Nanobody design against a thioredoxin domain-containing protein

The target is a thioredoxin domain-containing protein from Enterococcus: MVKQNEKAMLNQEKERAAVVLADNETCVLFFYKDTCADCQKVYPTVYEEDQGENNIVFINLNQPKNRHYIKTYTLEKVPTFVTPKRRYVGTDTRKIQQLIAENNDERSED

The starting nanobody, numbered sequentially along its chain: DVQLQASGGGSVQAGGSLRLSCVASQNIVTTYSLGWYRQVPGSQRERVALINPNAIIYAGSVEGRFTISRDNAKNSIYLQMNNLKPEDSAVYYCRANNGKEYWGQGTQVTVSS

Modelled complex:
């Protein structure tokens, strides 16, 4: 059961996309490595929460062009979730889902 | 209902350039996730480049060679494709997404050795 979800995520990550963030982005930033076991475990949940590619930016640190974000966001571990108001490092999917939902609400208030 | 019209495909020698255009029927290029996908017969469509209010995202295979951009006044996005390789040959599709997907007609890109 677990192996099928992990295998599907790995296939999606072969691209290792390069990401250019907007200056004042307000979305959830999901920093991960496709080779990280903890990241692999949470990836399907985060993928399902990405509504129309507008509220979560997936940043794979195995893409060299993305590694400058490590210094910019003071990243010590992956997975790390960053929003304008919050930061969470960990794999608790309920906390991840709550962070995403709260950020979506805060973006719509403006 | 959103309509997308892609154009700019053609044949070119390896190392050449092409510029694809996609015009939207509505003023959506500043609010939707828009992008370019490509498909080779027998394979799944793959994302090439995406632009939304928060980020620009490139497939690793095209990073540094392709540039996505938008022109808000013309309701358009573009894909500048430089240093083209035979493996870039595919049908290219424009896509818009706000939770619901809208696809343009494909435009063929063919790169000769």
């Amino acid at each position: 059961m677990v192996k099928q979800n992990e295998k599907a995520m790995l296939n999606q990550e072969k691209e290792r996309a390069a990401v250019v963030l907007a200056d004042n982005e307000t979305c959830v930033l999901f920093f991960y490595k496709d080779t990280c076991a903890d990241c692999q475990k949470v990836y399907p949940t985060v993928y399902e929460e990405d509504q129309g590619e507008n509220n979560i930016v997936f940043i794979n640190l195995n893409q060299p062009k993305n590694r400058h974000y490590i210094k910019t966001y003071t990243l010590e571990k992956v997975p790390t979730f960053v929003t304008p108001k919050r930061r969470y490092v960990g794999t608790d999917t309920r906390k991840i889902q709550q962070l995403i939902a709260e950020n979506n609400d805060e973006r719509s208030e403006d | 209902d959103v309509q997308l019209q892609a154009s700019g495909g053609g044949s070119v020698q390896a190392g050449g350039s092409l510029r694809l255009s996609c015009v939207a029927s509505q003023n959506i290029v500043t609010t939707y996730s828009l992008g370019w996908y490509r498909q080779v017969p027998g394979s799944q469509r793959e994302r090439v480049a995406l632009i939304n209010p928060n980020a620009i995202i490139y497939a690793g295979s095209v990073e540094g060679r392709f540039t996505i951009s938008r022109d808000n006044a013309k309701n358009s996005i573009y894909l500048q494709m430089n240093n083209l390789k035979p493996e870039d040959s595919a049908v290219y599709y424009c896509r818009a997404n706000n939770g619901k997907e809208y696809w343009g007609q494909g435009t063929q890109v063919t790169v000769s050795s």

All structures and changes in binding here come from prediction, not measurement.

1. What happens when G99N and E101I are made in the binder's CDR3 loop? Result: The variant greatly underperforms the starting design in silico. Gly99 only grazes target Gly52, Asn99 grazes Gly52 and Glu53, and position 101 has no lasting contact before or after. Elsewhere, hydrogen bonds disappear between binder Ser33 and target Glu53, and between binder Asn54 and the backbone of target Asn54, suggesting an indirect effect.

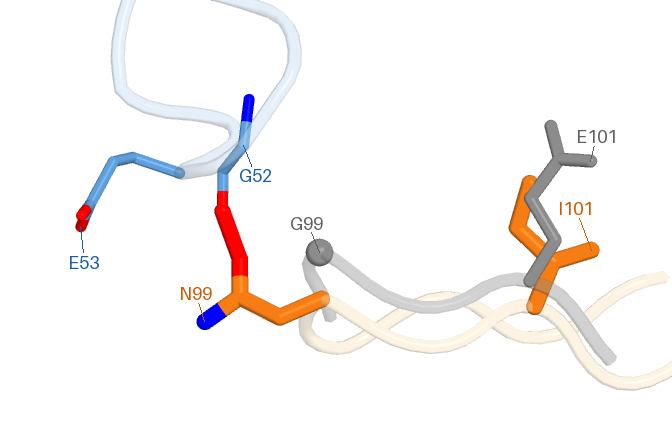
G99N and E101I near target Gly52 and Glu53, with old side chains gray, new ones orange and target residues blue. The close-ups each come from a single predicted structure, whose polar contacts are dashed; the text follows the consensus of the predictions, so the two can differ.

2. How does S33Y in CDR1 fare together with I57S in CDR2? Result: The pair is predicted to destabilize the complex severely. Ser33 hydrogen-bonds to Glu53 in a target loop, and Ile57 rests against Val19 in a target strand. The variant cannot be placed reliably, so its contacts are unknown. Tyrosine may crowd the loop, while serine offers valine little nonpolar surface.

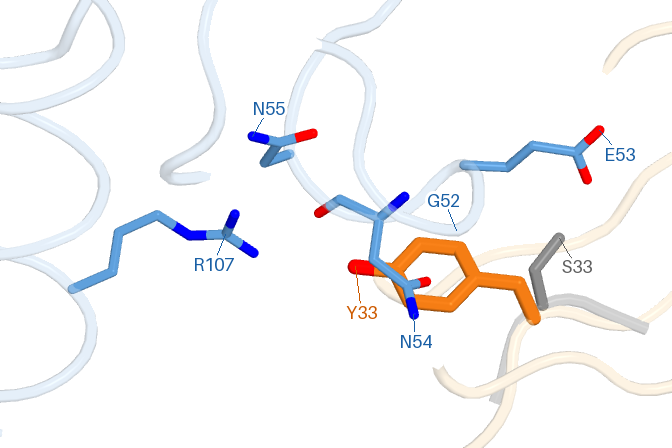
S33Y overlaid on the earlier pose, near target Gly52, Glu53 and Asn54.

3. What about longer side chains in CDR2 and CDR3, with A55L and N97Q? Result: In silico, this variant underperforms by a wide margin. Ala55 nestles against target Leu21 and Val57, and Asn97 against target Gly52. No dependable arrangement emerges after the replacements. Leucine suits nonpolar neighbours chemically, but the space may be too shallow for it.

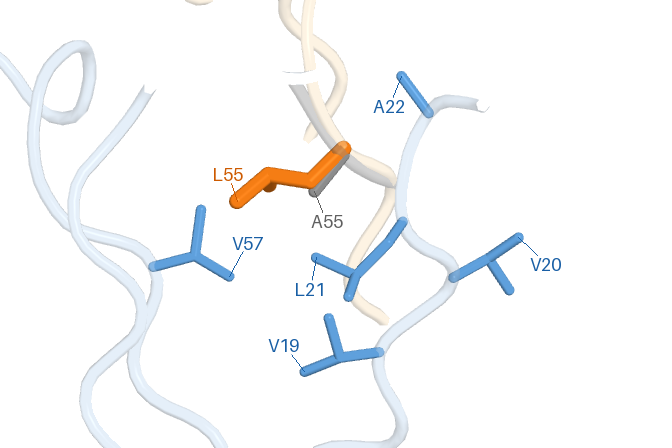
A55L overlaid on the earlier pose, near target Val19, Leu21 and Val57.

4. Suppose one binder residue shrinks and another grows, with S33G and N52F? Result: A large destabilization is predicted. Ser33 hydrogen-bonds to target Glu53, and Asn52 in CDR2 to that residue's backbone. The variant's position on the target is uncertain, but neither glycine nor phenylalanine has a side chain able to make such bonds.

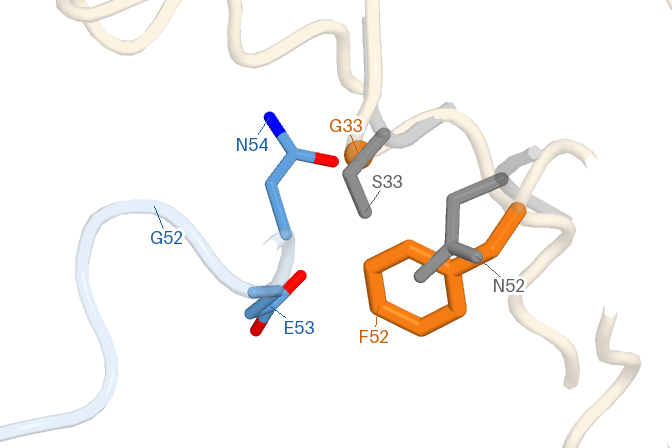
N52F and S33G overlaid on the earlier pose, beside target Gly52, Glu53 and Asn54.

5. What do new charges do, with S33R in CDR1 and I56D in CDR2? Result: They are predicted to destabilize the complex greatly. Ser33 bonds to target Glu53, and Ile56 pairs backbone to backbone with target Val20. The new contacts cannot be assigned. Arginine could attract glutamate but may be too long here, and aspartate generally favors strand pairing less than isoleucine does.

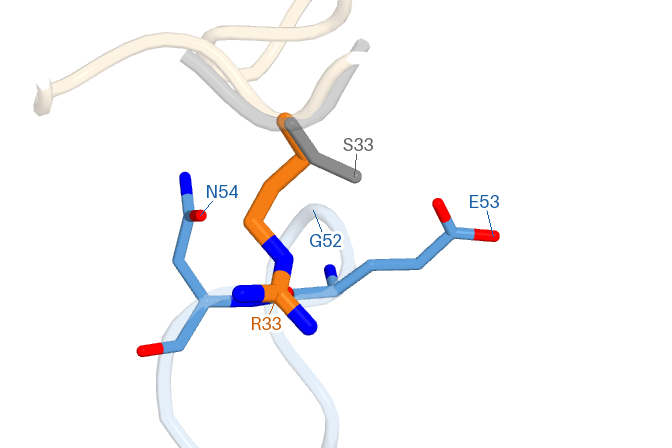
S33R overlaid on the earlier pose, beside target Gly52, Glu53 and Asn54.

6. And if the binder takes S33K with I57V? Result: The variant underperforms the best design so far in silico. Binder Val57 keeps isoleucine's contact with target Val19. Lys33 trades the bond to target Glu53 for a salt bridge with Asp50 and hydrogen bonds to the target backbone at Asp50 and Asn54. Meanwhile, binder Arg95 loses its salt bridge to Glu53, and binder Asn52 and Asn54 lose their bonds to that loop's backbone. The new contacts apparently do not repay those losses.

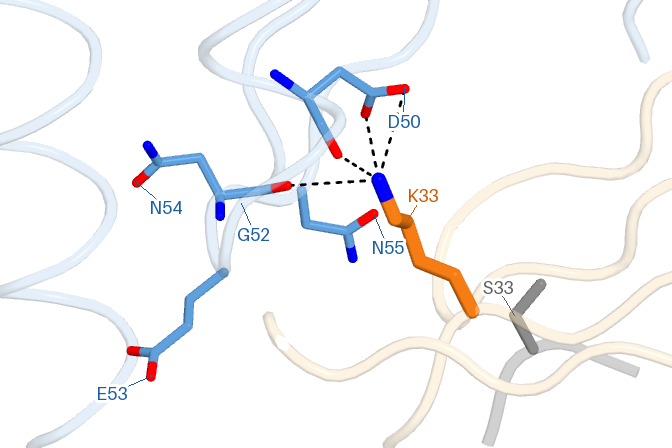
S33K with target Asp50, Glu53 and Asn54.

7. What follows from two alanines in the binder, S33A and I57A? Result: The complex is predicted to be much less stable. The replacements remove the hydroxyl that bonds to target Glu53 and most of the side chain that meets target Val19. No trustworthy pose remains, and either loss could be responsible.

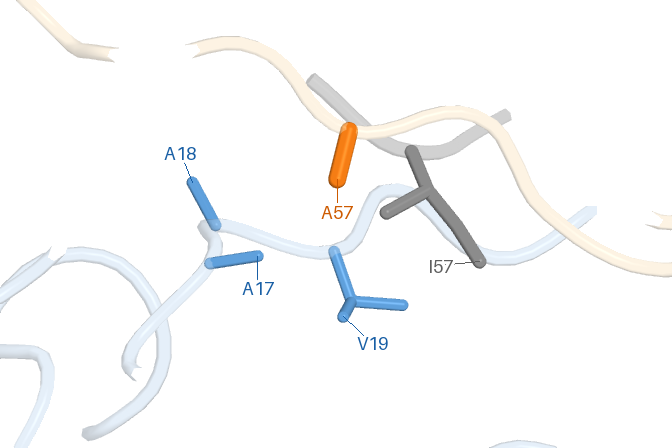
I57A beside target Ala17, Ala18 and Val19.

8. How does CDR2 respond to the aromatic pair I56F and I57W? Result: This variant underperforms heavily in silico. The isoleucines lie along a target strand, Ile56 bonding to the Val20 backbone and Ile57 touching Val19. Large rings might obstruct that close approach, although the variant's placement is too uncertain to show it.

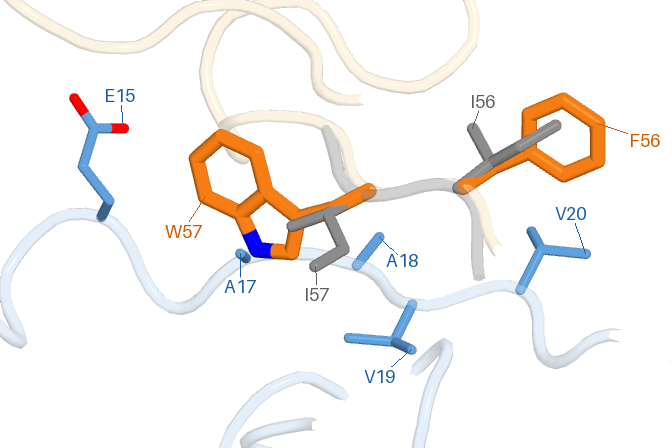
I56F and I57W overlaid on the earlier pose, along target Ala18, Val19 and Val20.

9. What is the effect of T31N in CDR1 with N52H in CDR2? Result: Strong destabilization is predicted. Position 31 only brushes target Asn54 either way, whereas His52 gives up asparagine's bond to the target Glu53 backbone and finds no steady partner. Binder Ser33, Asn54 and Gly60 also lose hydrogen bonds to target Glu53, Asn54 and Glu15, respectively. New contacts, including binder Arg47 with target Gln12 and binder Asn54 with target Thr26, seem not to compensate.

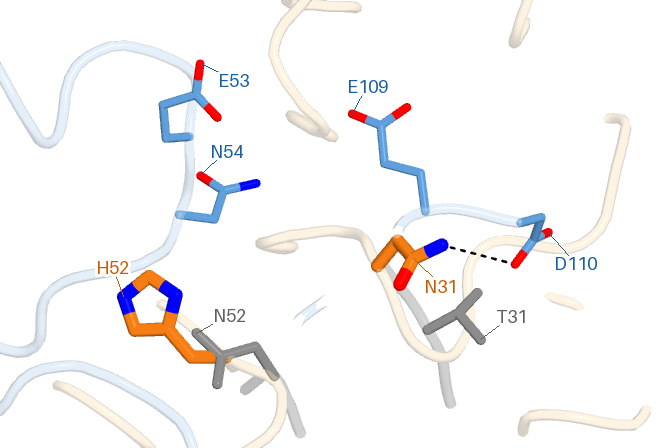
N52H and T31N with target Glu53, Asn54, Glu109 and Asp110.

10. What if S33Y is paired with L50H in CDR2? Result: The combination underperforms badly in silico. Ser33 and Leu50 both meet target Glu53, one through a hydrogen bond and the other through packing. The variant has no well-defined position on the target, perhaps because the rings crowd that glutamate.

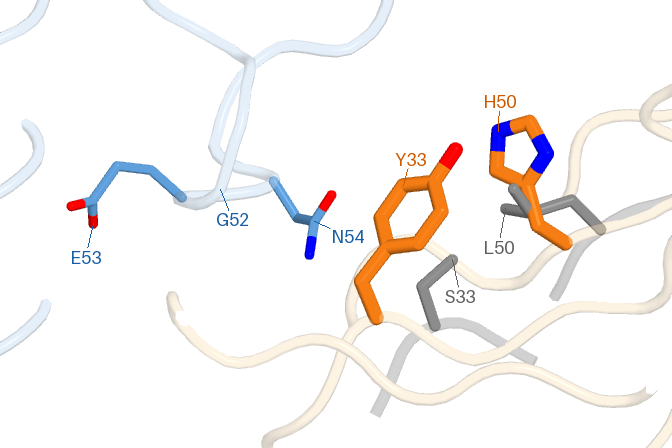
S33Y and L50H near target Gly52, Glu53 and Asn54.

11. Where do N54Y and Y58F take CDR2? Result: They are predicted to destabilize the complex sharply. Binder Asn54 fits against target Glu25 and Cys27 and bonds to the target backbone at Ala22 and Asn54, while Tyr58 pairs with the backbone of target Ala18. The new contacts are unresolved. Phenylalanine could in principle keep a backbone bond, which casts suspicion on the bulk of Tyr54 without isolating it.

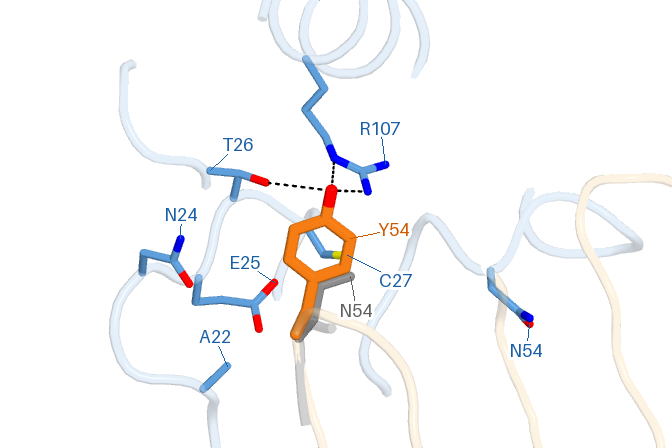
N54Y among target Ala22, Glu25, Cys27 and Asn54.

12. How about N54W in CDR2 with N98D in CDR3? Result: In silico, the variant falls far short of the best design so far. Asn98 has no regular partner, whereas binder Asn54 is closely surrounded by target Ala22, Glu25, Cys27 and Asn54. No reliable pose is found afterward, and tryptophan may simply be too large for that site.

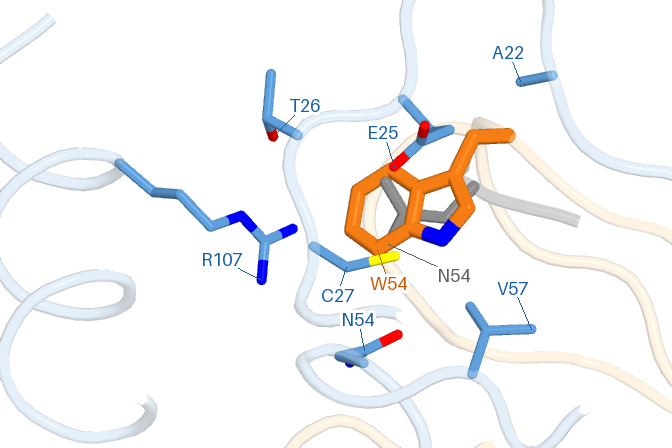
N54W overlaid on the earlier pose, among target Ala22, Glu25, Cys27 and Asn54.

13. What comes of T30S in CDR1 with N54H in CDR2? Result: The variant outperforms the starting design in silico, and both replacements are carried forward. Position 30 has no lasting contact in either form. His54 keeps the bonds to the target backbone at Ala22 and Asn54 and the contact with Cys27. It rests against target Asn54 in place of Glu25 and adds a hydrogen bond to target Arg107. Binder Ser33 gains packing against target Glu53, though Gly60 loses its backbone bond to target Glu15. Histidine is the likelier contributor, perhaps because it preserves asparagine's hydrogen bonding with less bulk than tyrosine or tryptophan.

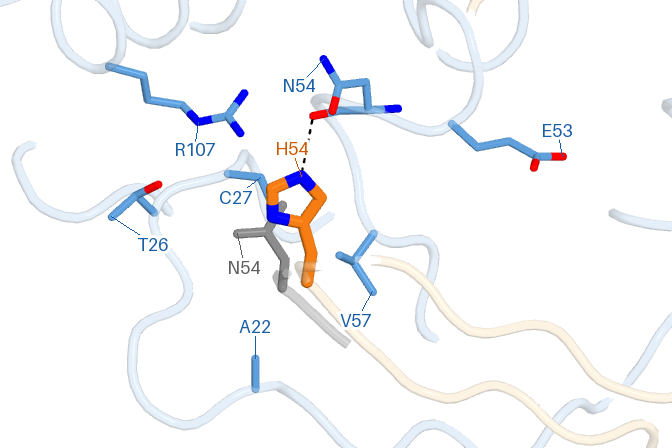
N54H among target Ala22, Cys27, Asn54 and Arg107.

14. What happens on adding P53Y in CDR2 and R95N in CDR3? Result: Relative to the new best design so far, a major destabilization is predicted. Pro53 only skims target Ala22, but Arg95 forms a salt bridge with target Glu53. The variant cannot be positioned with confidence. Asparagine lacks arginine's charge and reach, and losing proline may also loosen CDR2.

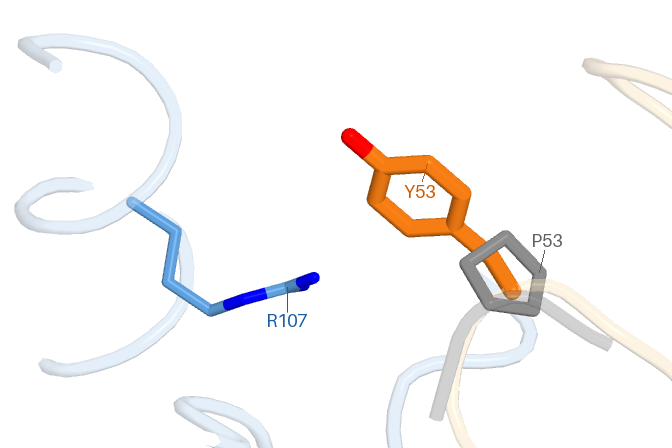
P53Y with target Arg107.

15. How does the binder fare with S33H and Y58S? Result: It underperforms by a large margin in silico. Ser58 retains the backbone bond to target Ala18. His33, however, shifts its hydrogen bond and packing from target Glu53 to target Asn54. Binder His54 loses its hold on that same asparagine, and Asn52 loses its bond to the Glu53 backbone, so His33 may be competing with its own neighbours.

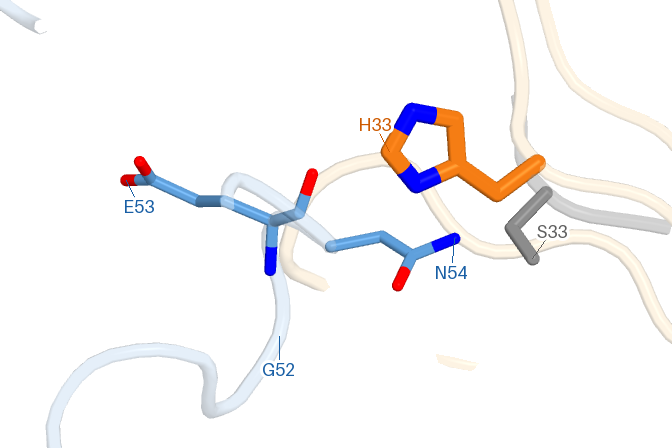
S33H beside target Gly52, Glu53 and Asn54.

16. What do L50N in CDR2 and N98D in CDR3 do together? Result: They are predicted to stabilize the complex, and both are kept. Before and after, position 50 only brushes target Glu53 and position 98 target Gly52, so their own contacts do not explain the gain. Elsewhere, binder Asn97 gains a bond to the target Gln51 backbone and packing against Glu53. Binder Gly60 recovers its bond to target Glu15, while Ile57 loses its packing with target Val19. N98D also appears in variant 12, which points toward tryptophan as the trouble there.

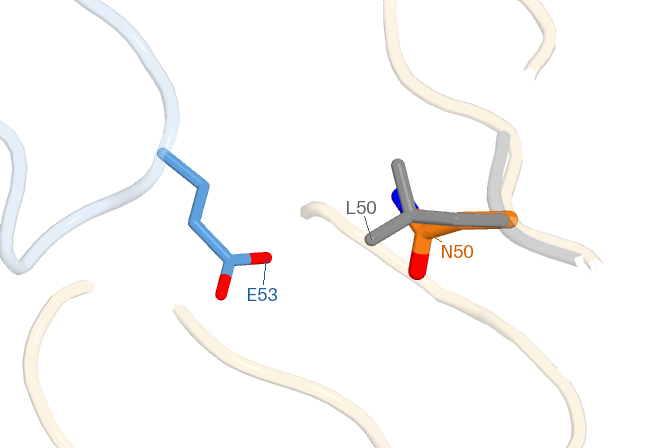
L50N beside target Glu53.

17. What if CDR2 takes two aspartates, A55D and Y58D? Result: The variant greatly underperforms the best design so far in silico. Ala55 sits against target Leu21 and Val57, and Tyr58 pairs with the target Ala18 backbone. No credible pose reveals the new contacts, but burying a charge against nonpolar residues is probably costly, and aspartate may also disturb the strand pairing.

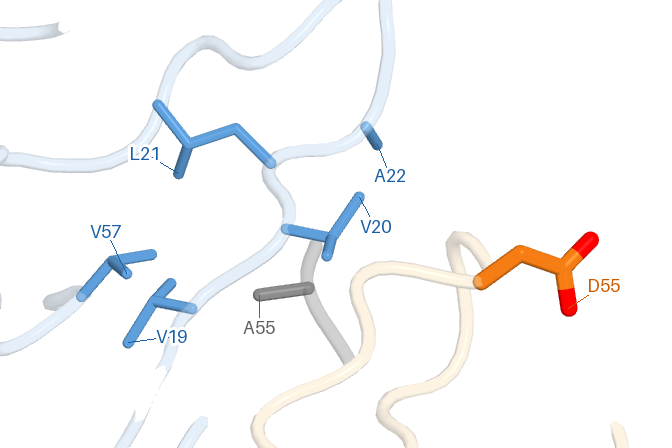
A55D overlaid on the earlier pose, near target Val19, Leu21 and Val57.

The best design overall is variant 16, which carries T30S, L50N, N54H and N98D and far outperforms the start in silico, with a confidently predicted interface: DVQLQASGGGSVQAGGSLRLSCVASQNIVSTYSLGWYRQVPGSQRERVANINPHAIIYAGSVEGRFTISRDNAKNSIYLQMNNLKPEDSAVYYCRANDGKEYWGQGTQVTVSS

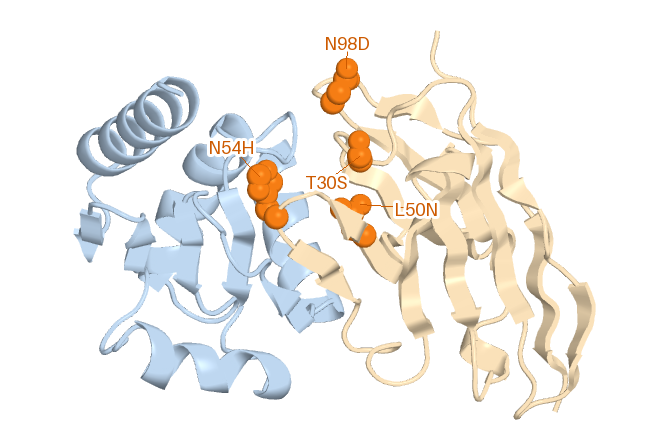
The final complex, with the target pale blue, the binder pale orange and side chains that differ from the start as orange spheres.

What, then, does this target want from a binder? The predictions favor backbone pairing along CDR2 and just beyond it, with binder His54, Ile56, Tyr58 and Gly60 bonded to target Ala22, Val20, Ala18 and Glu15, respectively. They favor a small nonpolar residue at binder position 55, facing target Leu21 and Val57. At position 54 they favor a compact hydrogen-bonding side chain: the final histidine bonds to target Glu25 and the Asn54 backbone while lying against Cys27.

The other focus is target Glu53, held by the binder's small polar Ser33, positive Arg95 and polar Asn97. In the binder's framework, Glu46 and Arg47 add salt bridges to target Lys14 and Glu15.

The predictions disfavor every variant that replaces Ser33, Asn52 or Arg95, as well as those with tyrosine or tryptophan at 54, leucine or aspartate at 55, aromatics at 56 and 57, or aspartate at 56 or 58. Because the replacements all come in pairs, these preferences for individual positions remain inferences.